Nanobody design against a VapC family toxin

The target is a type II toxin-antitoxin system VapC family toxin from Bacteroidota: MILLDTNILIEIIRKNGEIIRKCDDLGTSNLAISSITRYEFLLGSRDKKSFTDNLRFVGKFQTIPINEEIDMVFSHLCEKYALSHRPSIPDILIAATVLHHAYLLYTLNTRDFRFIPDIQFVI

The starting nanobody, numbered sequentially along its chain: QVQLVESGGGLVQPRGSLRLSCAASGFTSTGYLISWYRQAPGKEREMVSTINTRYGIKNYSDSVKGRFTISRDNAKNTVYLHMNSLKPEDTAVYYCNARRGLENPWGQGTQVTVSS

Every structure and binding effect described here is computed rather than measured.

1. Changing the binder's Leu33 to Met, Tyr55 to Gln and Asn59 to Thr gives a variant that ranks worse. The original residues touch target His101, the Val73/His76/Leu99 patch and Glu69, respectively. The variant has no reliable placement, and no single edit can be blamed. The start remains the running best.

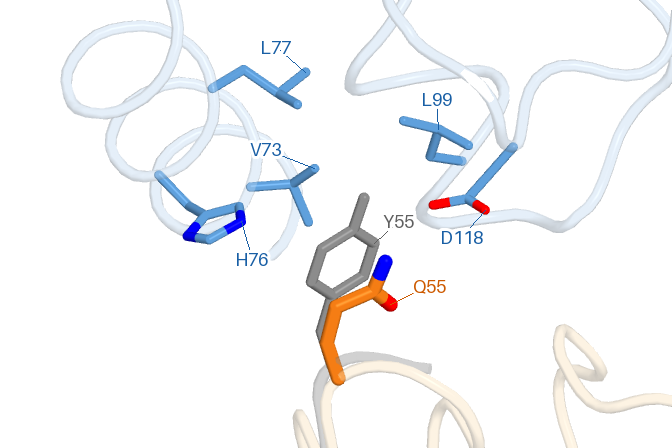
Tyr55 to Gln, overlaid on the earlier pose near target Val73, His76 and Leu99, with the old side chain gray, the new orange and target residues blue. Only one of the repeated predictions is pictured each time, with dashes for its possible hydrogen bonds; only those that persist from model to model count as bonds in the text.

2. With Asn59 to Arg in CDR2, predicted affinity increases greatly. Arginine gives up asparagine's hydrogen bond to target Glu69 but still lies against it, while binder Tyr55 loses touch with target Leu99. A positive charge near the glutamate plausibly explains the gain, although no salt bridge appears. This becomes the running best.

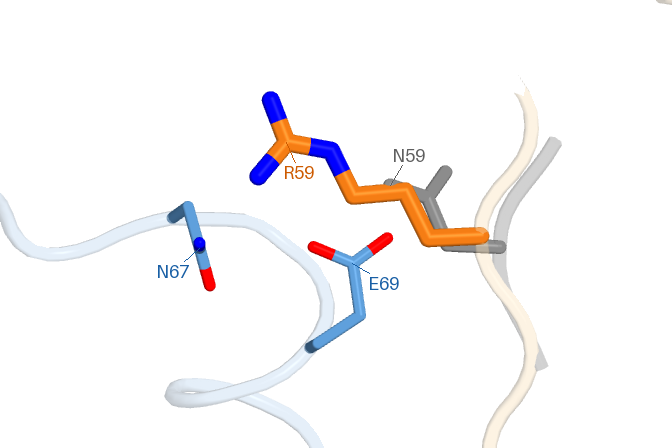
Asn59 to Arg beside target Asn67 and Glu69.

3. Gly31 to Asn in CDR1 leaves the ranking about level. Glycine only grazes target Ala102, whereas asparagine hydrogen-bonds to the target's Leu99 backbone. Elsewhere, binder Thr30 and Arg100 gain hydrogen bonds and Tyr55 regains target Leu99, but binder Arg99 leaves target Tyr103. Extra contacts need not add up to a better design, and the edit is set aside.

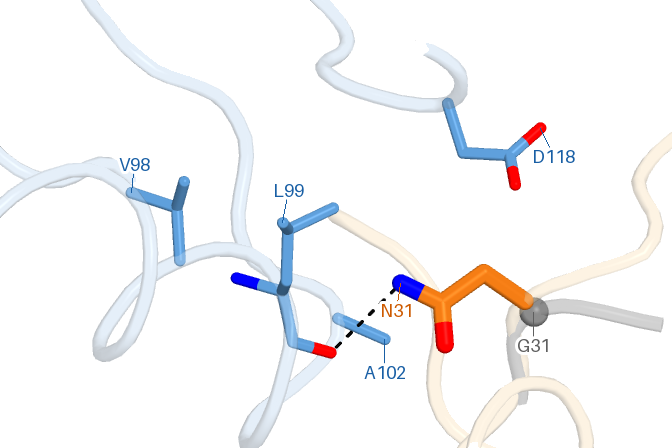
Gly31 to Asn near target Leu99 and Ala102.

4. Together, Leu33 to Met, Tyr55 to Arg and Gly101 to Glu are expected to hurt badly. The model cannot settle on a complex. Besides altering two packing residues, the variant replaces a CDR3 glycine whose backbone hydrogen-bonds to those of target Met1 and Ala102. Such close approach may leave little room for a side chain, though that edit is not isolated.

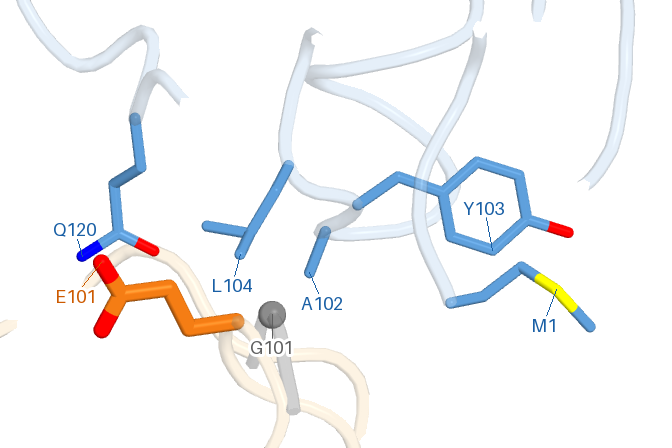
Gly101 to Glu, overlaid on the earlier pose near target Met1 and Ala102.

5. Leu33 to Thr makes binding far less likely, by the model. Leucine rests against target His101, and with threonine no dependable pose emerges. The shorter, more polar side chain probably cannot cover the histidine ring as well.

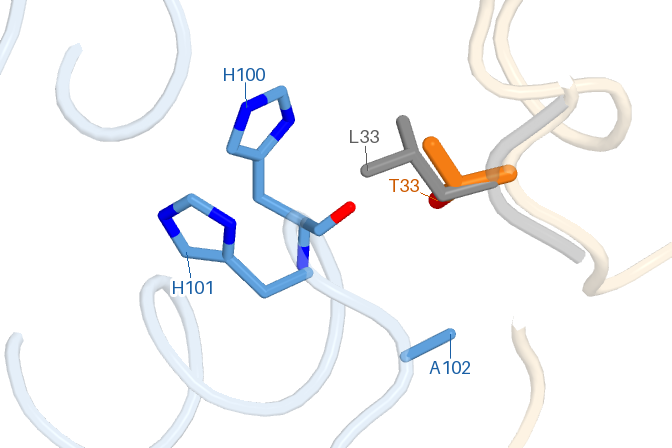
Leu33 to Thr, overlaid on the earlier pose beside target His101.

6. The modelled interface deteriorates sharply with Tyr55 to Leu and Gly101 to Lys. The edits remove a ring lying on target Val73 and His76, and the glycine paired with the target's backbone. Either loss could explain why the placement becomes uncertain.

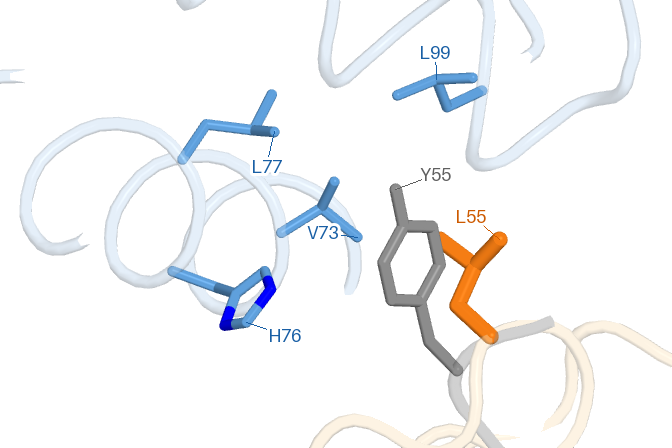
Tyr55 to Leu near target Val73, His76 and Leu99.

7. Arg54 to Tyr in CDR2 ranks far worse. Arginine lies against target Asp118 and forms a salt bridge with it. Neutral tyrosine cannot supply that pairing and yields no credible pose, suggesting that the charge helps anchor the loop.

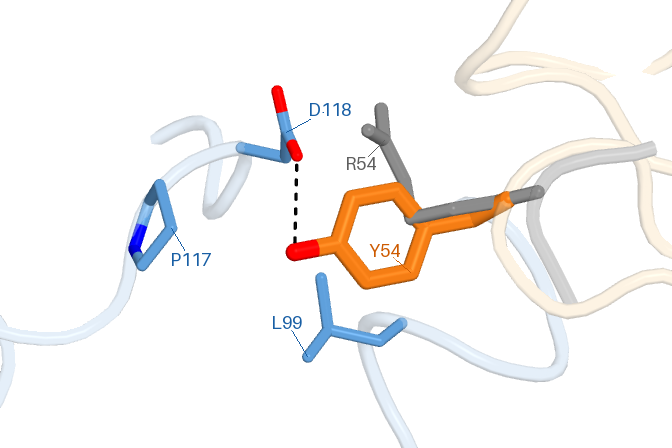
Arg54 to Tyr near target Pro117 and Asp118.

8. Predicted affinity decreases with Gly31 to Tyr. Where glycine hardly meets the target, tyrosine hydrogen-bonds to the target's Leu99 backbone and presses against Leu99 and Ala102. These contacts do not explain the decline, though asparagine's neutral result hints that the ring is too bulky.

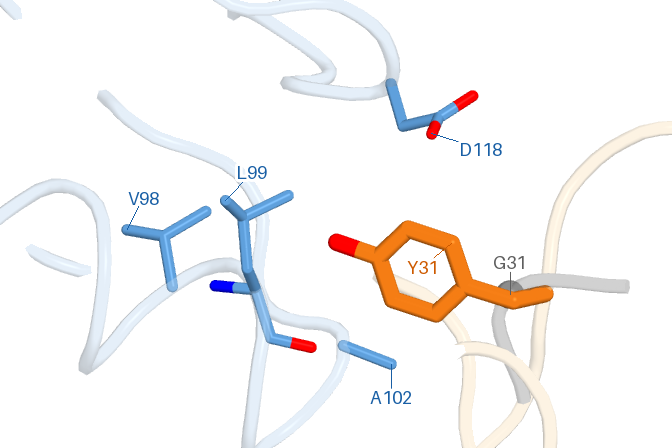
Gly31 to Tyr near target Leu99 and Ala102.

9. Combining Thr30 to Arg, Ile57 to Val and Arg59 to Asn is expected to hurt greatly. Thr30 has no stable target contact, Ile57 sits on target Glu69 and Met72, and Arg59 adjoins Glu69. The variant has no trustworthy pose. Undoing variant 2's gain is a likely contributor, but the effects cannot be separated.

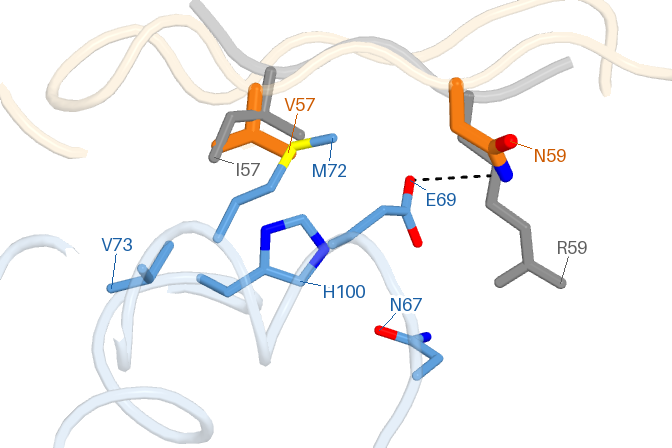
Ile57 to Val and Arg59 to Asn near target Glu69 and Met72.

10. With Gly31 to Asn and Arg99 to Gln, the modelled interface improves. Asn31 again bonds to the target's Leu99 backbone. In CDR3, Gln99 only brushes target His101, Ala102 and Tyr103, whereas arginine leaned on Tyr103. Binder Tyr55 regains target Leu99, Arg100 hydrogen-bonds to target Gln120, and Arg54 nears the like-charged target Lys80. Since Asn31 alone changes little, the gain seems to need Gln99, alone or in partnership. Both edits enter the running best.

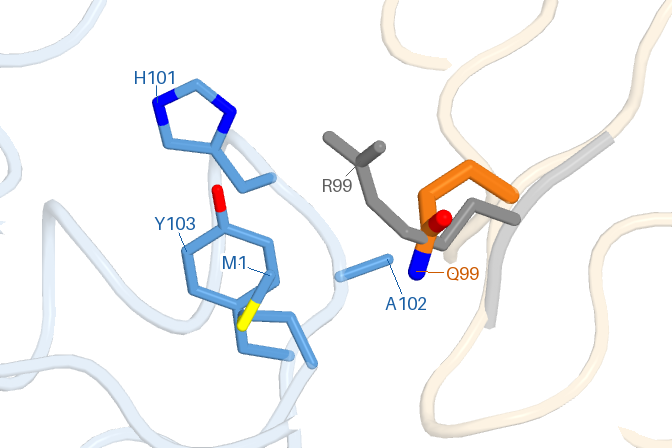
Arg99 to Gln near target His101, Ala102 and Tyr103.

11. Ile57 to Val in CDR2 ranks better and is carried forward. Valine keeps isoleucine's contacts with target Glu69 and Met72. Meanwhile, binder Arg59 gains a salt bridge to Glu69, and Tyr55 a hydrogen bond to target Asp118. Trimming one carbon may let the loop sit more snugly, which also makes this edit an unlikely culprit in variant 9.

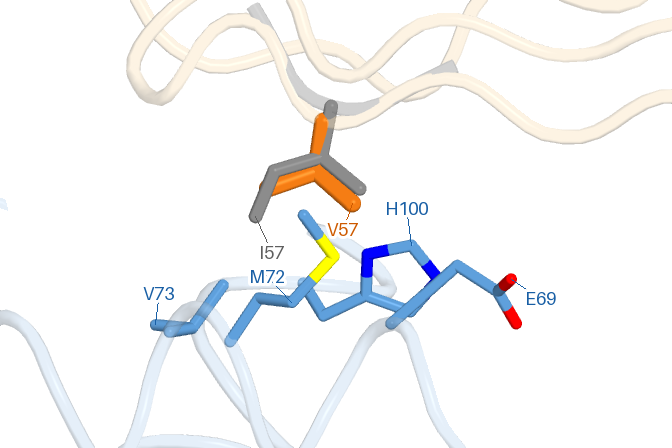
Ile57 to Val beside target Glu69 and Met72.

12. After Val57 to Asp, the nanobody is much less likely to bind, by the model. No convincing complex forms. Aspartate would replace valine's nonpolar contact with target Met72 and put a negative charge beside target Glu69, probably causing repulsion.

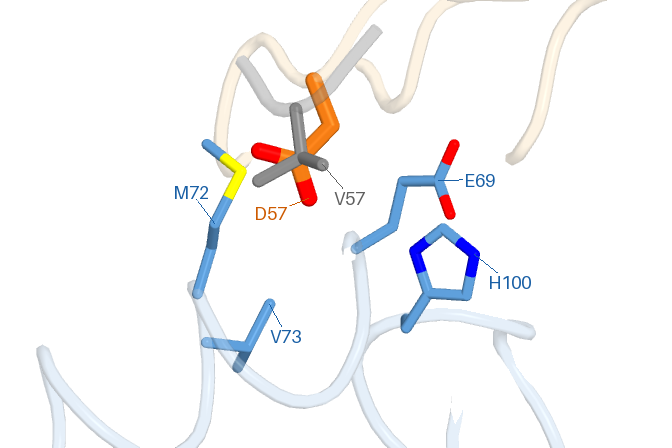
Val57 to Asp beside target Glu69 and Met72.

13. Predicted affinity increases with Tyr32 to Ile, Arg59 to Lys and Arg100 to Ile. Lysine preserves the packing and salt bridge with target Glu69. Position 32 skims target Ala102 before and after, while Ile100 touches that alanine more lightly than arginine does. The contacts neither explain the gain nor single out an edit. All three join the running best.

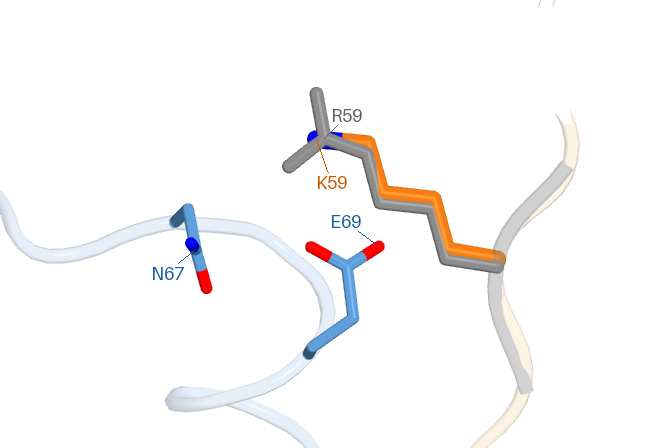
Arg59 to Lys beside target Asn67 and Glu69.

14. The variant with Ser29 to Lys, Asn52 to Arg and Lys59 to Arg ranks far worse. Its placement is unresolved. Ser29 only grazes target Gln120, and arginine has already served well at 59. Asn52 hydrogen-bonds to the backbone of target Leu99 and His100, where a long arginine may not fit, but the edit at 29 could also be responsible.

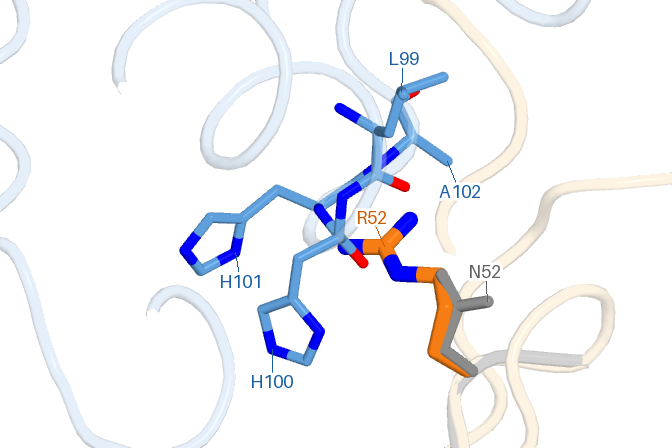
Asn52 to Arg, overlaid on the earlier pose near target Leu99 and His100.

15. Ser29 to Leu in CDR1 is expected to hurt severely. The model finds no secure pose, which serine's faint contact with target Gln120 does not explain. A small polar residue may be needed for the loop's own shape.

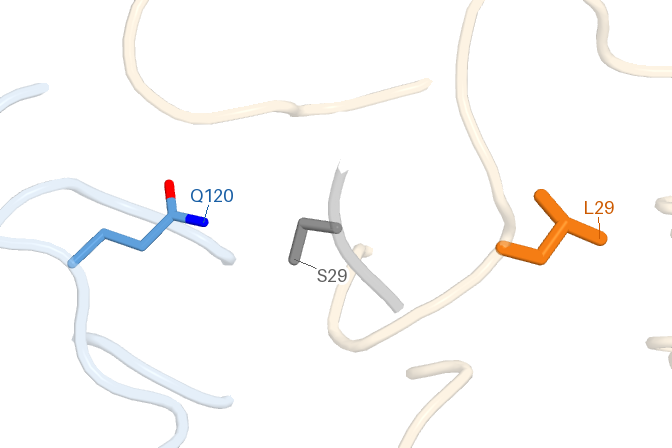
Ser29 to Leu, overlaid on the earlier pose near target Gln120.

16. With Lys59 to Asn, Gln99 to Arg and Ile100 to Arg, predicted affinity decreases steeply. All three restore starting residues. Asn59 trades the salt bridge to target Glu69 for a hydrogen bond. Arg99 lies on target Tyr103, as Gln99 does in the running best, and Arg100 brushes target Ala102 and Gln120. The lost charge pair fits the lesson of variant 2, though the other reversals may contribute.

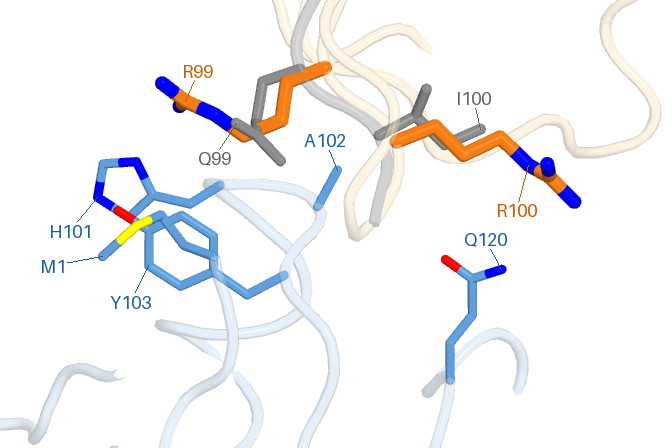
Gln99 to Arg and Ile100 to Arg near target Ala102, Tyr103 and Gln120.

17. The modelled interface deteriorates greatly with Tyr55 to Gln. Glutamine still reaches target Val73 and Leu99, but loses the contact with His76 and the hydrogen bond to Asp118. Tyrosine seems suited here because its broad ring covers the patch while its hydroxyl can reach a polar partner.

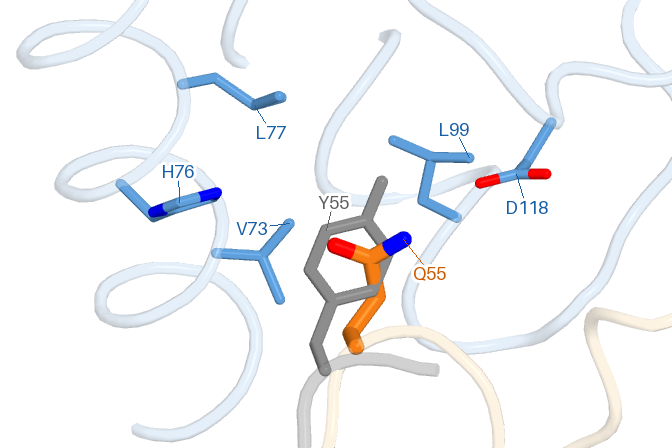
Tyr55 to Gln near target Val73, His76, Leu99 and Asp118.

18. Tyr55 to Gly with Leu102 to Ile ranks far worse. No reliable complex emerges. Glycine removes the whole tyrosine side chain, and isoleucine shifts the branching of a CDR3 residue nestled against target Ile2, Asn30 and Leu104. Given variant 17, losing tyrosine could suffice, so isoleucine's effect remains unknown.

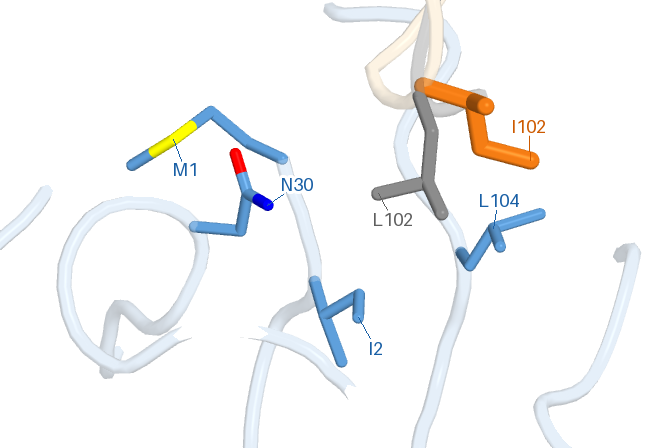
Leu102 to Ile, overlaid on the earlier pose near target Ile2, Asn30 and Leu104.

19. Leu33 to Tyr leaves the nanobody far less likely to bind, by the model. Leucine's fit against target His101 gives way to an uncertain placement. Since smaller threonine also fares badly, this site appears to need a medium-sized nonpolar side chain.

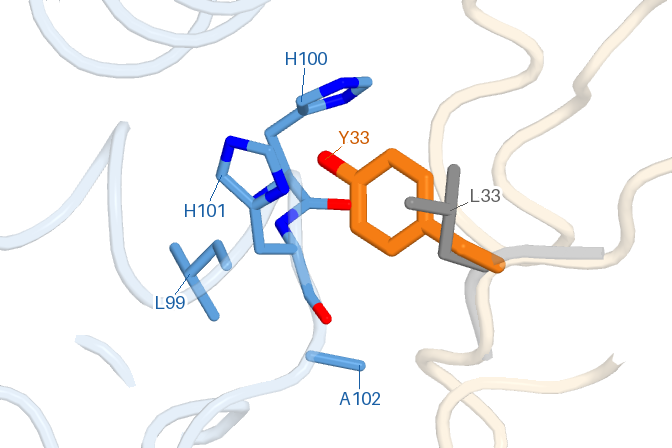
Leu33 to Tyr, overlaid on the earlier pose beside target His101.

The overall best is variant 13, which ranks far better than the start and has a confidently predicted interface. It carries Asn31, Ile32, Val57, Lys59, Gln99 and Ile100: QVQLVESGGGLVQPRGSLRLSCAASGFTSTNILISWYRQAPGKEREMVSTINTRYGVKKYSDSVKGRFTISRDNAKNTVYLHMNSLKPEDTAVYYCNAQIGLENPWGQGTQVTVSS

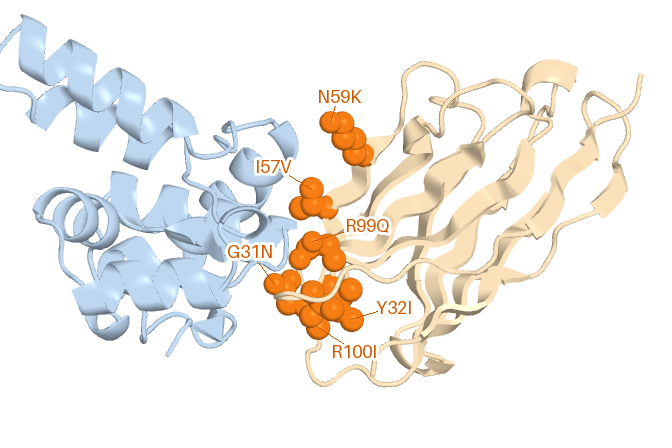
The final complex, with the target pale blue, the binder pale orange and side chains that differ from the start as orange spheres.

Against this target, the predictions favor a CDR2 with positive charges facing two acidic residues: Arg54 at target Asp118, and Lys or Arg at 59 beside target Glu69. Between them, they favor aromatic Tyr55 over target Val73, His76 and Leu99, and small, nonpolar Val57 against target Glu69 and Met72. Leu33 is preferred on target His101.

The best model also uses Asn31 and Asn52 to bond to the target's backbone around Leu99, Gly101 to pair with the backbone of target Met1 and Ala102, and Leu102 to cover target Ile2, Asn30 and Leu104. Positions 52, 101 and 102 change only alongside other edits, so their requirements are less certain. Gln99 on target Tyr103 is favored in the company of Asn31.

The predictions argue against losing either positive charge in CDR2, placing an acid at 57, removing the ring at 55, shrinking or enlarging Leu33, and introducing leucine at 29 or tyrosine at 31.